# Recognition of immunity protein 51 by an antibody Fv

A glycine between two helical segments marks this site on immunity protein 51 of an actinomycete polymorphic toxin system. The binder, an antibody Fv, meets this turn with its heavy chain (HC), while its light chain (LC) faces two proline-bearing loops. Nothing here is measured: structures and effects on binding alike are computed.

Target sequence: MSSSSPYLLVEEPTFVARFLLDPADSEESVANVDAFVDLPDASCWVLTIFTVDEVRRLLGVWRETGEVANGSYFYGVDAVIVPAPGIAVMTAAIRELVRSGDITSAGIRSEGSF

Starting Fv: VH: EVQLVESGGGLVQPGKSLKLSCEASGFTFSSYAMHWVRQAPGRGLESVAYISGSGRDIKYADAVKGRFTVSRDNAKNLLFLQMNILKSEDTAMYYCARGYLELDYWGQGTMVTVSS VL: DIQMTQSPSSLPASLGDRVTINCQASQDISKYLNWYQQKPGKAPKLLIYYADRLEDGVPSRFSGSGSGRDSSFTISSLESEDIGSYYCQQATTLPVTFGPGTKLEIK

In silico complex, binder last:
Amino acid sequence: MSSSSPYLLVEEPTFVARFLLDPADSEESVANVDAFVDLPDASCWVLTIFTVDEVRRLLGVWRETGEVANGSYFYGVDAVIVPAPGIAVMTAAIRELVRSGDITSAGIRSEGSF
Amino acid sequence: EVQLVESGGGLVQPGKSLKLSCEASGFTFSSYAMHWVRQAPGRGLESVAYISGSGRDIKYADAVKGRFTVSRDNAKNLLFLQMNILKSEDTAMYYCARGYLELDYWGQGTMVTVSS
Amino acid sequence: DIQMTQSPSSLPASLGDRVTINCQASQDISKYLNWYQQKPGKAPKLLIYYADRLEDGVPSRFSGSGSGRDSSFTISSLESEDIGSYYCQQATTLPVTFGPGTKLEIK
Repeated sequence: MSSSSPYLLVEEPTFVARFLLDPADSEESVANVDAFVDLPDASCWVLTIFTVDEVRRLLGVWRETGEVANGSYFYGVDAVIVPAPGIAVMTAAIRELVRSGDITSAGIRSEGSF
Repeated sequence: EVQLVESGGGLVQPGKSLKLSCEASGFTFSSYAMHWVRQAPGRGLESVAYISGSGRDIKYADAVKGRFTVSRDNAKNLLFLQMNILKSEDTAMYYCARGYLELDYWGQGTMVTVSS
Repeated sequence: DIQMTQSPSSLPASLGDRVTINCQASQDISKYLNWYQQKPGKAPKLLIYYADRLEDGVPSRFSGSGSGRDSSFTISSLESEDIGSYYCQQATTLPVTFGPGTKLEIK
């Protein structure tokens, strides 16, 4: 990245995680974030990471708006649910997914994403 | 303490089948990707197969594609290698090893000899 | 497949020597390169990952360096227990691939 980046970067020996952190969120409190996991083979895997409480909150909001069949379910092909907010918790989950090799099953492979 | 113990090796005739097992202990088996790596006598290390922790992502070396099948039983902490249509060039010590791209623990191996 | 080469293939050395083994990849692998030691009759053991990071419990006389296509492994002062074969391994694509090995012998 040759200029200022909208991503928070976390670099590890076997991956780089890029979190698309909303300016209103903090590293300690973020509960809903897009993450891009760059692997050594230059592949990139997209995750949407939610806390349990954020999933509950979204289902409640959808019940009120009528969206997603009145909040009758939560579904995402790239969804990863963590027990607590913050980049540290989310990074630990990513590290486990990379260590198991299951990042390539949990995430969606990015094609031309930046 | 981390342990990986291979078994199922032996003498087998060309064209026959053999199934190797690897029993894991001392760590959460399902949280680790696993590999089979072989070493022909007097030769170097050669990857055979890779399997992710869930078993959903699998890769094979070209030399064994269509003949070998890797699988795992996470409830029993077992990794398997089913070897079909064995050839003399499959003669090797077979190791199981854990890790995604860094193979940080290896078993002691089980010897497979393919000879008529 | 990424092809890996090593030099030398065989390396006789004396106790206390500084020993260097080189590894080359057929394409750029950045710092995604591991080193393994295999003592006679034993399974391989991971020594170094990410080109230059020591695995826990590995003596500090072992080190690694490099990036891109070229990497090296060094033993700063050879000890008798270091006899065996050394393998580099590319850590970018699956299945992983190993170099052909370097046999280290004490004279």

Numbering runs sequentially along each chain rather than following an antibody scheme.

## Trial 1: HC R56K + LC Y50I

HC Arg56 in CDR-H2 rests against target Ser105, and LC Tyr50 in CDR-L2 against target Pro13. If both changes were made, binding would probably improve.

Lysine and isoleucine keep those partners, although HC Tyr100 leaves target Arg99 and LC Thr92 loses its backbone hydrogen bond to target Asp41. Compact isoleucine may suit the proline ring, but neither change is isolated. Both enter the parent sequence, the best design so far.

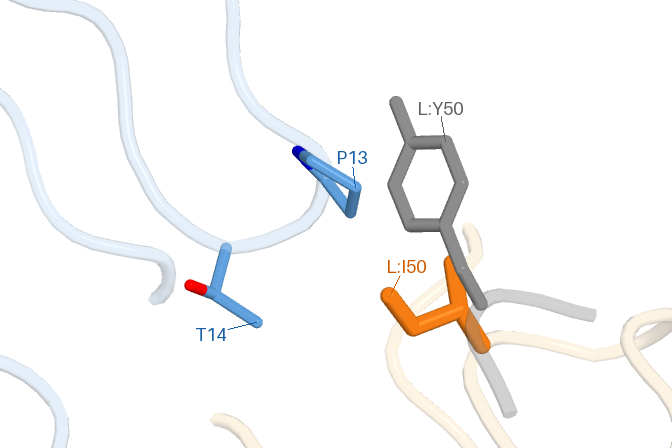
LC Y50I beside target Pro13 and Thr14, with the old side chain gray, the new one orange and target residues blue. These views use one predicted model apiece and draw its polar contacts as dashes; only those that persist from model to model count as bonds in the text.

## Trial 2: LC L94P

LC Leu94 in CDR-L3 has no lasting contact with the target. Once L94P is made, the predicted interaction is strengthened.

Proline has none either, but LC Thr92 regains its backbone bond to target Asp41, and LC Thr93 now touches and hydrogen-bonds to that aspartate. Proline restricts the backbone and may hold the loop in a suitable shape. The change is kept.

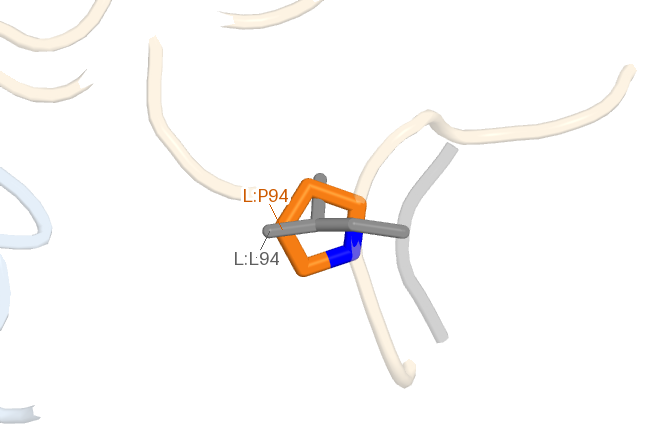
LC L94P, with no target residue near enough to be drawn.

## Trial 3: HC S31N + Y32R + Y100F

In CDR-H1, HC Ser31 grazes target Arg99 and Ser100, and HC Tyr32 lies against Arg99. HC Tyr100 in CDR-H3 covers target Val98 and Gly101. With these changes, the modelled hold on the target is tighter.

All three keep their partners, and HC Arg32 even brings a like charge near target Arg99, so the contacts do not explain the gain. Phenylalanine may avoid the cost of burying a hydroxyl, but its share is unknown. All three are carried forward.

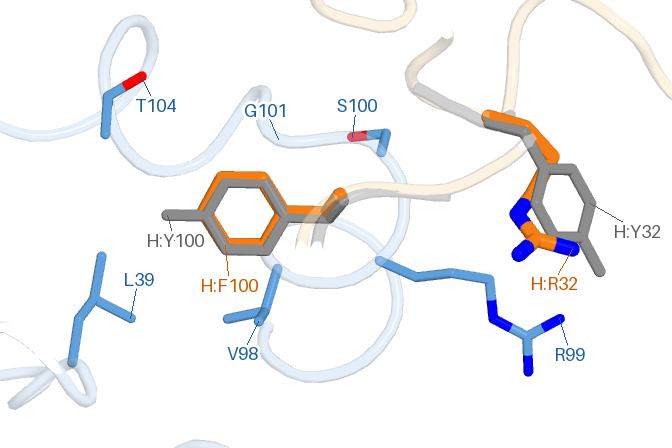
HC Y100F and Y32R near target Val98, Arg99 and Gly101.

## Trial 4: HC N31K + LC Y32N + LC T93Q

HC Asn31 brushes target Arg99 and Ser100, LC Tyr32 in CDR-L1 leans on target Pro40, and LC Thr93 hydrogen-bonds to target Asp41. In the model, this variant looks like a far worse binder than the parent sequence.

HC Lys31 reaches target Glu96, and LC Asn32 adds a bond to the backbone of Pro40, but LC Gln93 touches Asp41 without bonding. Losing that bond, or the aromatic face against proline, may outweigh the additions. The changes are dropped.

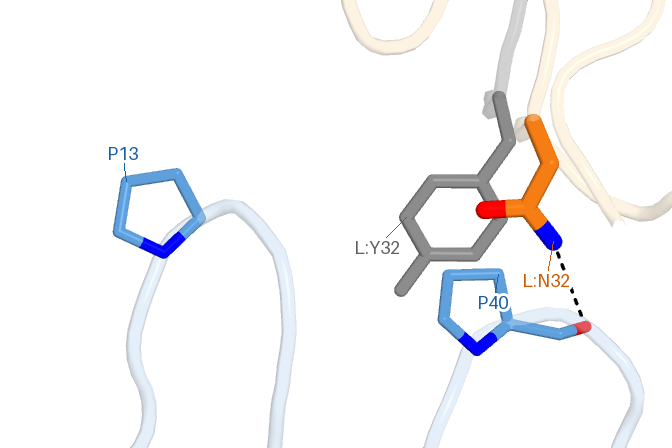
LC Y32N with target Pro13 and Pro40.

## Trial 5: HC Y50E + L101V

HC Tyr50 in CDR-H2 skims target Ser100 and Gly101, while HC Leu101 in CDR-H3 sits against target Pro40. The variant is predicted to bind much less strongly.

No reliable bound structure emerges. Glutamate may be unwelcome near the acidic target Asp102, or valine may fall short of the proline. The parent sequence stands.

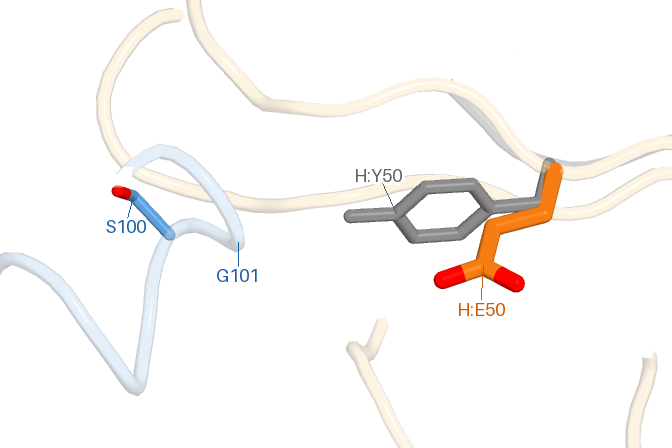
HC Y50E with target Ser100 and Gly101.

## Trial 6: HC D57N + LC Y32S + LC I50Y

HC Asp57 in CDR-H2 hydrogen-bonds to target Thr104, while LC Tyr32 and Ile50 cover target Pro40 and Pro13, respectively. Following these changes, the Fv is expected to bind far less tightly.

HC Asn57 keeps the bond and the restored LC Tyr50 still meets Pro13, but LC Ser32 hardly reaches Pro40. Lost packing there is a plausible cause, though the other changes may contribute. None is kept.

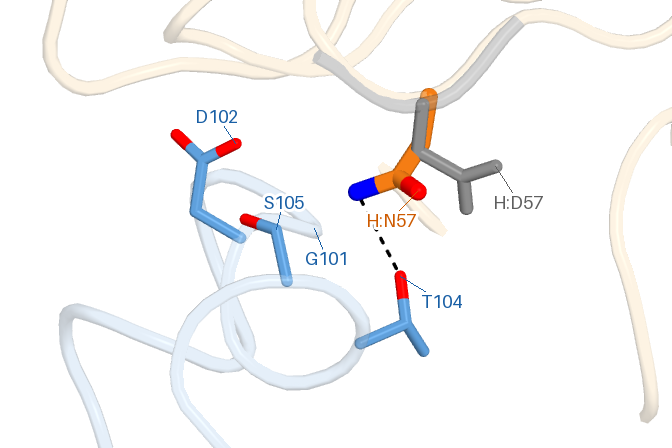
HC D57N near target Asp102, Thr104 and Ser105.

## Trial 7: LC T92V

LC Thr92 in CDR-L3 touches target Pro40 and Asp41, bonding to the latter backbone to backbone. If T92V were made, predicted binding would be essentially untouched.

Valine retains only the packing against Asp41. Its similar branched shape may suffice, suggesting that the lost contacts are dispensable or offset. Threonine stays.

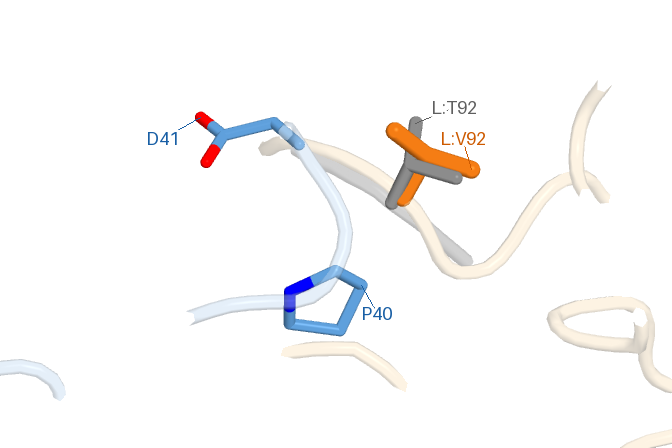
LC T92V beside target Pro40 and Asp41.

## Trial 8: HC D57L + HC F100L + LC I50L

HC Asp57 bonds to target Thr104, HC Phe100 lies over target Val98 and Gly101, and LC Ile50 meets target Pro13. Once all three become leucine, the computed interaction is severely undermined.

The Fv cannot be placed with confidence. Leucine offers neither a side-chain hydrogen bond nor a flat ring, and either loss could matter, as could the altered branching beside Pro13. The changes are discarded.

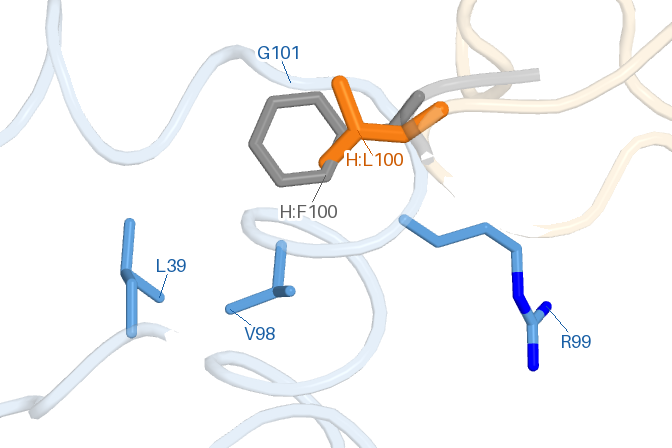
HC F100L near target Leu39, Val98 and Gly101.

## Trial 9: HC R32Q + Y50M + S54N

HC Arg32 adjoins target Arg99, HC Tyr50 lightly touches target Ser100 and Gly101, and HC Ser54 in CDR-H2 hydrogen-bonds to target Asp102. The predicted effect is a looser hold.

Glutamine removes the like-charge pairing, and asparagine bonds to target Ser105 as well as Asp102, which gains a bond from the HC Gly53 backbone. However, methionine makes no steady contact, HC Phe100 leaves target Val98, and HC Ser52 and LC Thr93 lose their bonds to target Asp102 and Asp41, respectively. Local gains seem to come at a wider cost, and none of the changes is retained.

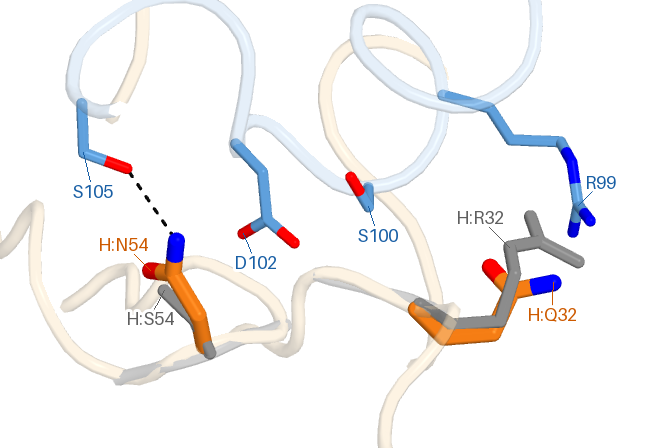
HC S54N and R32Q with target Arg99, Asp102 and Ser105.

## Trial 10: HC R32Y + G55S

HC Arg32 lies against target Arg99, whereas HC Gly55 in CDR-H2 has no regular partner. The modelled variant looks neither better nor worse than the parent sequence.

Tyrosine still meets Arg99 and serine finds no partner, while HC Asn31 and Ala33 gain backbone bonds to target Ser100 and Arg99, respectively. Arginine thus appears unnecessary at HC position 32. The parent sequence is unchanged.

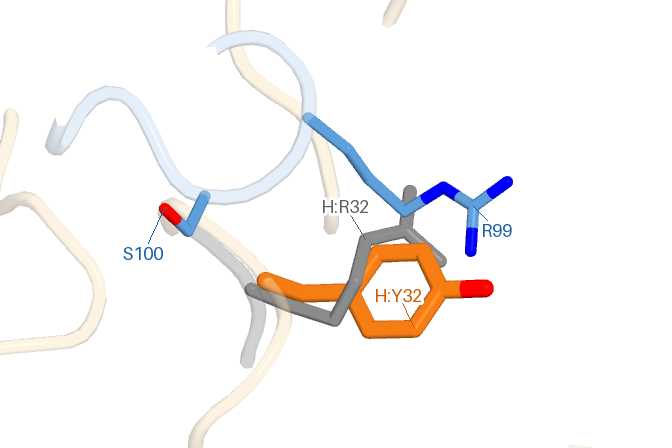
HC R32Y beside target Arg99 and Ser100.

## Trial 11: HC E102D

HC Glu102 in CDR-H3 only just reaches target Thr14. The E102D variant is predicted to bind about as strongly as the parent sequence.

Aspartate keeps the charge and the marginal contact, so this small difference in length probably matters little. Glutamate remains.

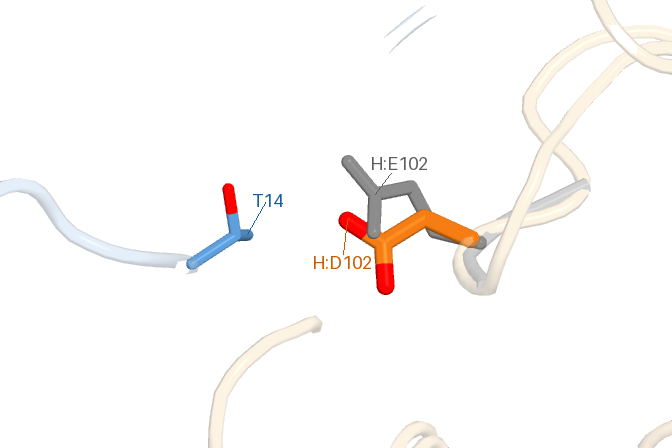
HC E102D near target Thr14.

## Trial 12: HC R32S + Y50K

HC Arg32 contacts target Arg99, and HC Tyr50 grazes target Ser100 and Gly101. Following these changes, the Fv is expected to bind much less tightly.

The model settles on no dependable arrangement. HC Tyr50 has again been replaced in a weakened variant, hinting that its ring supports the binding loops, although serine could also forfeit packing against Arg99. Both changes are dropped.

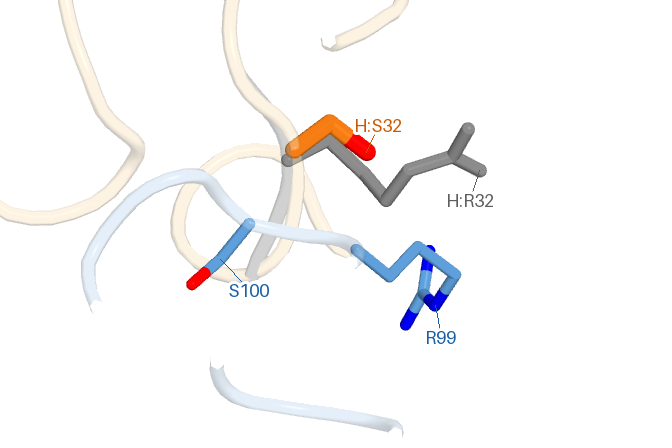
HC R32S with target Arg99 and Ser100.

## Trial 13: LC A91T

LC Ala91 in CDR-L3 makes glancing contact with target Pro40. If A91T were made, predicted binding would be badly compromised.

Threonine touches the proline just as lightly, but LC Thr92 loses contact with it, and HC Phe100 picks up target Leu39. Since T92V loses the same proline contact harmlessly, that alone is a poor explanation. The branched side chain may instead crowd neighbouring loops. Alanine stays.

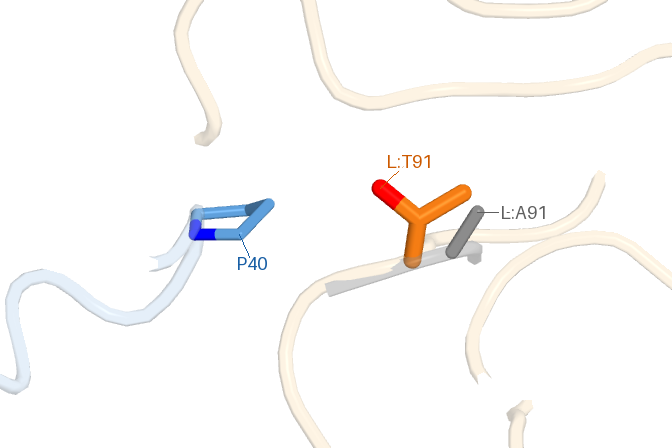
LC A91T beside target Pro40.

## Trial 14: HC Y50L + F100I

HC Tyr50 skims target Ser100 and Gly101, and HC Phe100 covers target Val98 and Gly101. Once both rings are replaced, the modelled interaction is greatly weakened.

No trustworthy complex is obtained. Branched aliphatic groups may fit the exposed backbone around a glycine less well than flat rings, though the two effects cannot be separated. Neither change is kept.

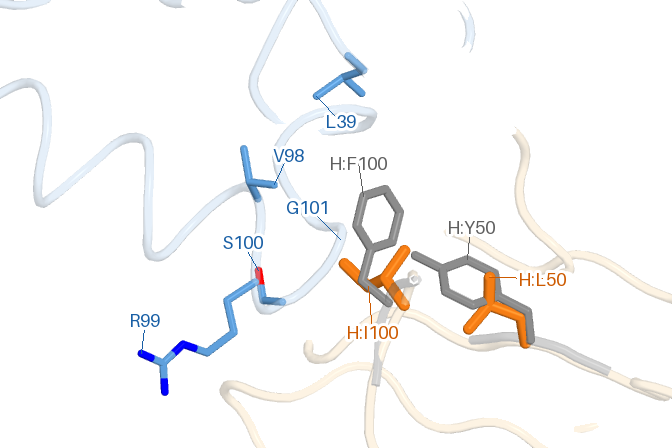
HC F100I and Y50L laid onto the earlier design's pose, near target Val98, Ser100 and Gly101.

## Trial 15: HC S52L

HC Ser52 in CDR-H2 nestles against target Gly101 and hydrogen-bonds to target Asp102. The S52L variant is predicted to bind far less strongly.

Its position on the target is uncertain. Leucine lacks the bonding hydroxyl and is probably too bulky for so close an approach. Serine is retained.

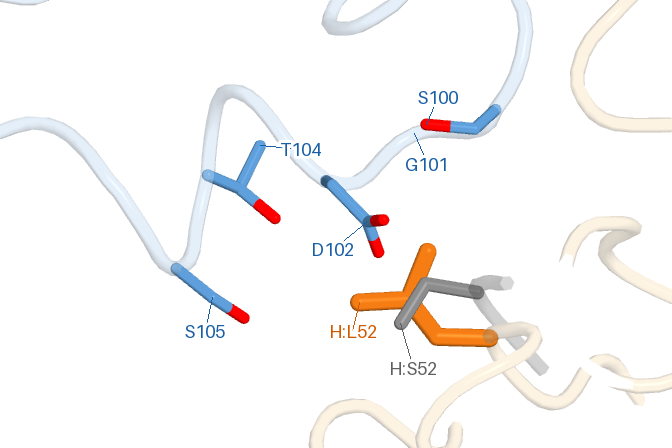
HC S52L near target Gly101, Asp102 and Thr104.

## The resulting Fv

The best design comes from trial 3 and carries HC S31N + Y32R + R56K + Y100F and LC Y50I + L94P. It is predicted to bind far better than the starting Fv, with a confidently modelled interface.

Final Fv: VH: EVQLVESGGGLVQPGKSLKLSCEASGFTFSNRAMHWVRQAPGRGLESVAYISGSGKDIKYADAVKGRFTVSRDNAKNLLFLQMNILKSEDTAMYYCARGFLELDYWGQGTMVTVSS VL: DIQMTQSPSSLPASLGDRVTINCQASQDISKYLNWYQQKPGKAPKLLIYIADRLEDGVPSRFSGSGSGRDSSFTISSLESEDIGSYYCQQATTPPVTFGPGTKLEIK

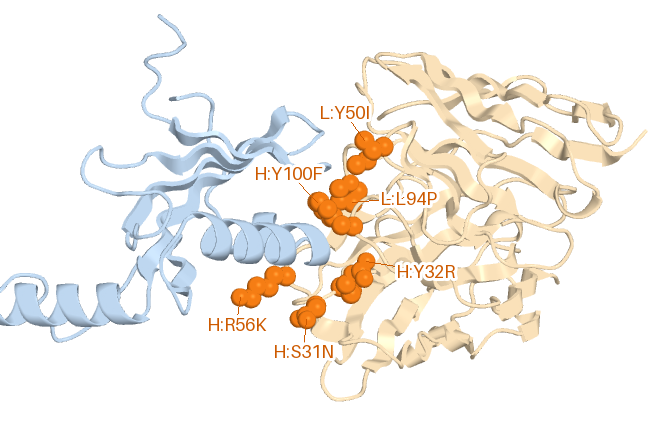
The whole final complex, with the target pale blue, the binder pale orange and side chains that differ from the start as orange spheres.

## What this target wants

Around target Gly101, the predictions favor small or polar residues in CDR-H2: HC Ser52 and Ser54 bond to target Asp102, HC Gly53 to the backbone of target Ser100, and HC Asp57 to target Thr104. They also favor an aromatic ring at HC position 100, over target Val98 and Gly101, and tyrosine at HC position 50, although both preferences rest on combined changes.

At the target's prolines, they favor nonpolar surfaces: LC Tyr32 and HC Leu101 against Pro40, and LC Ile50 against Pro13. LC Thr93 supplies a hydrogen bond to target Asp41, apparently helped by LC Pro94.

HC R32Y + G55S, HC E102D and LC T92V make little predicted difference. The clearest changes to avoid are the bulkier replacements of HC Ser52 and LC Ala91, each very costly by itself in the model, followed by removal of the rings at HC positions 50 and 100 and LC position 32.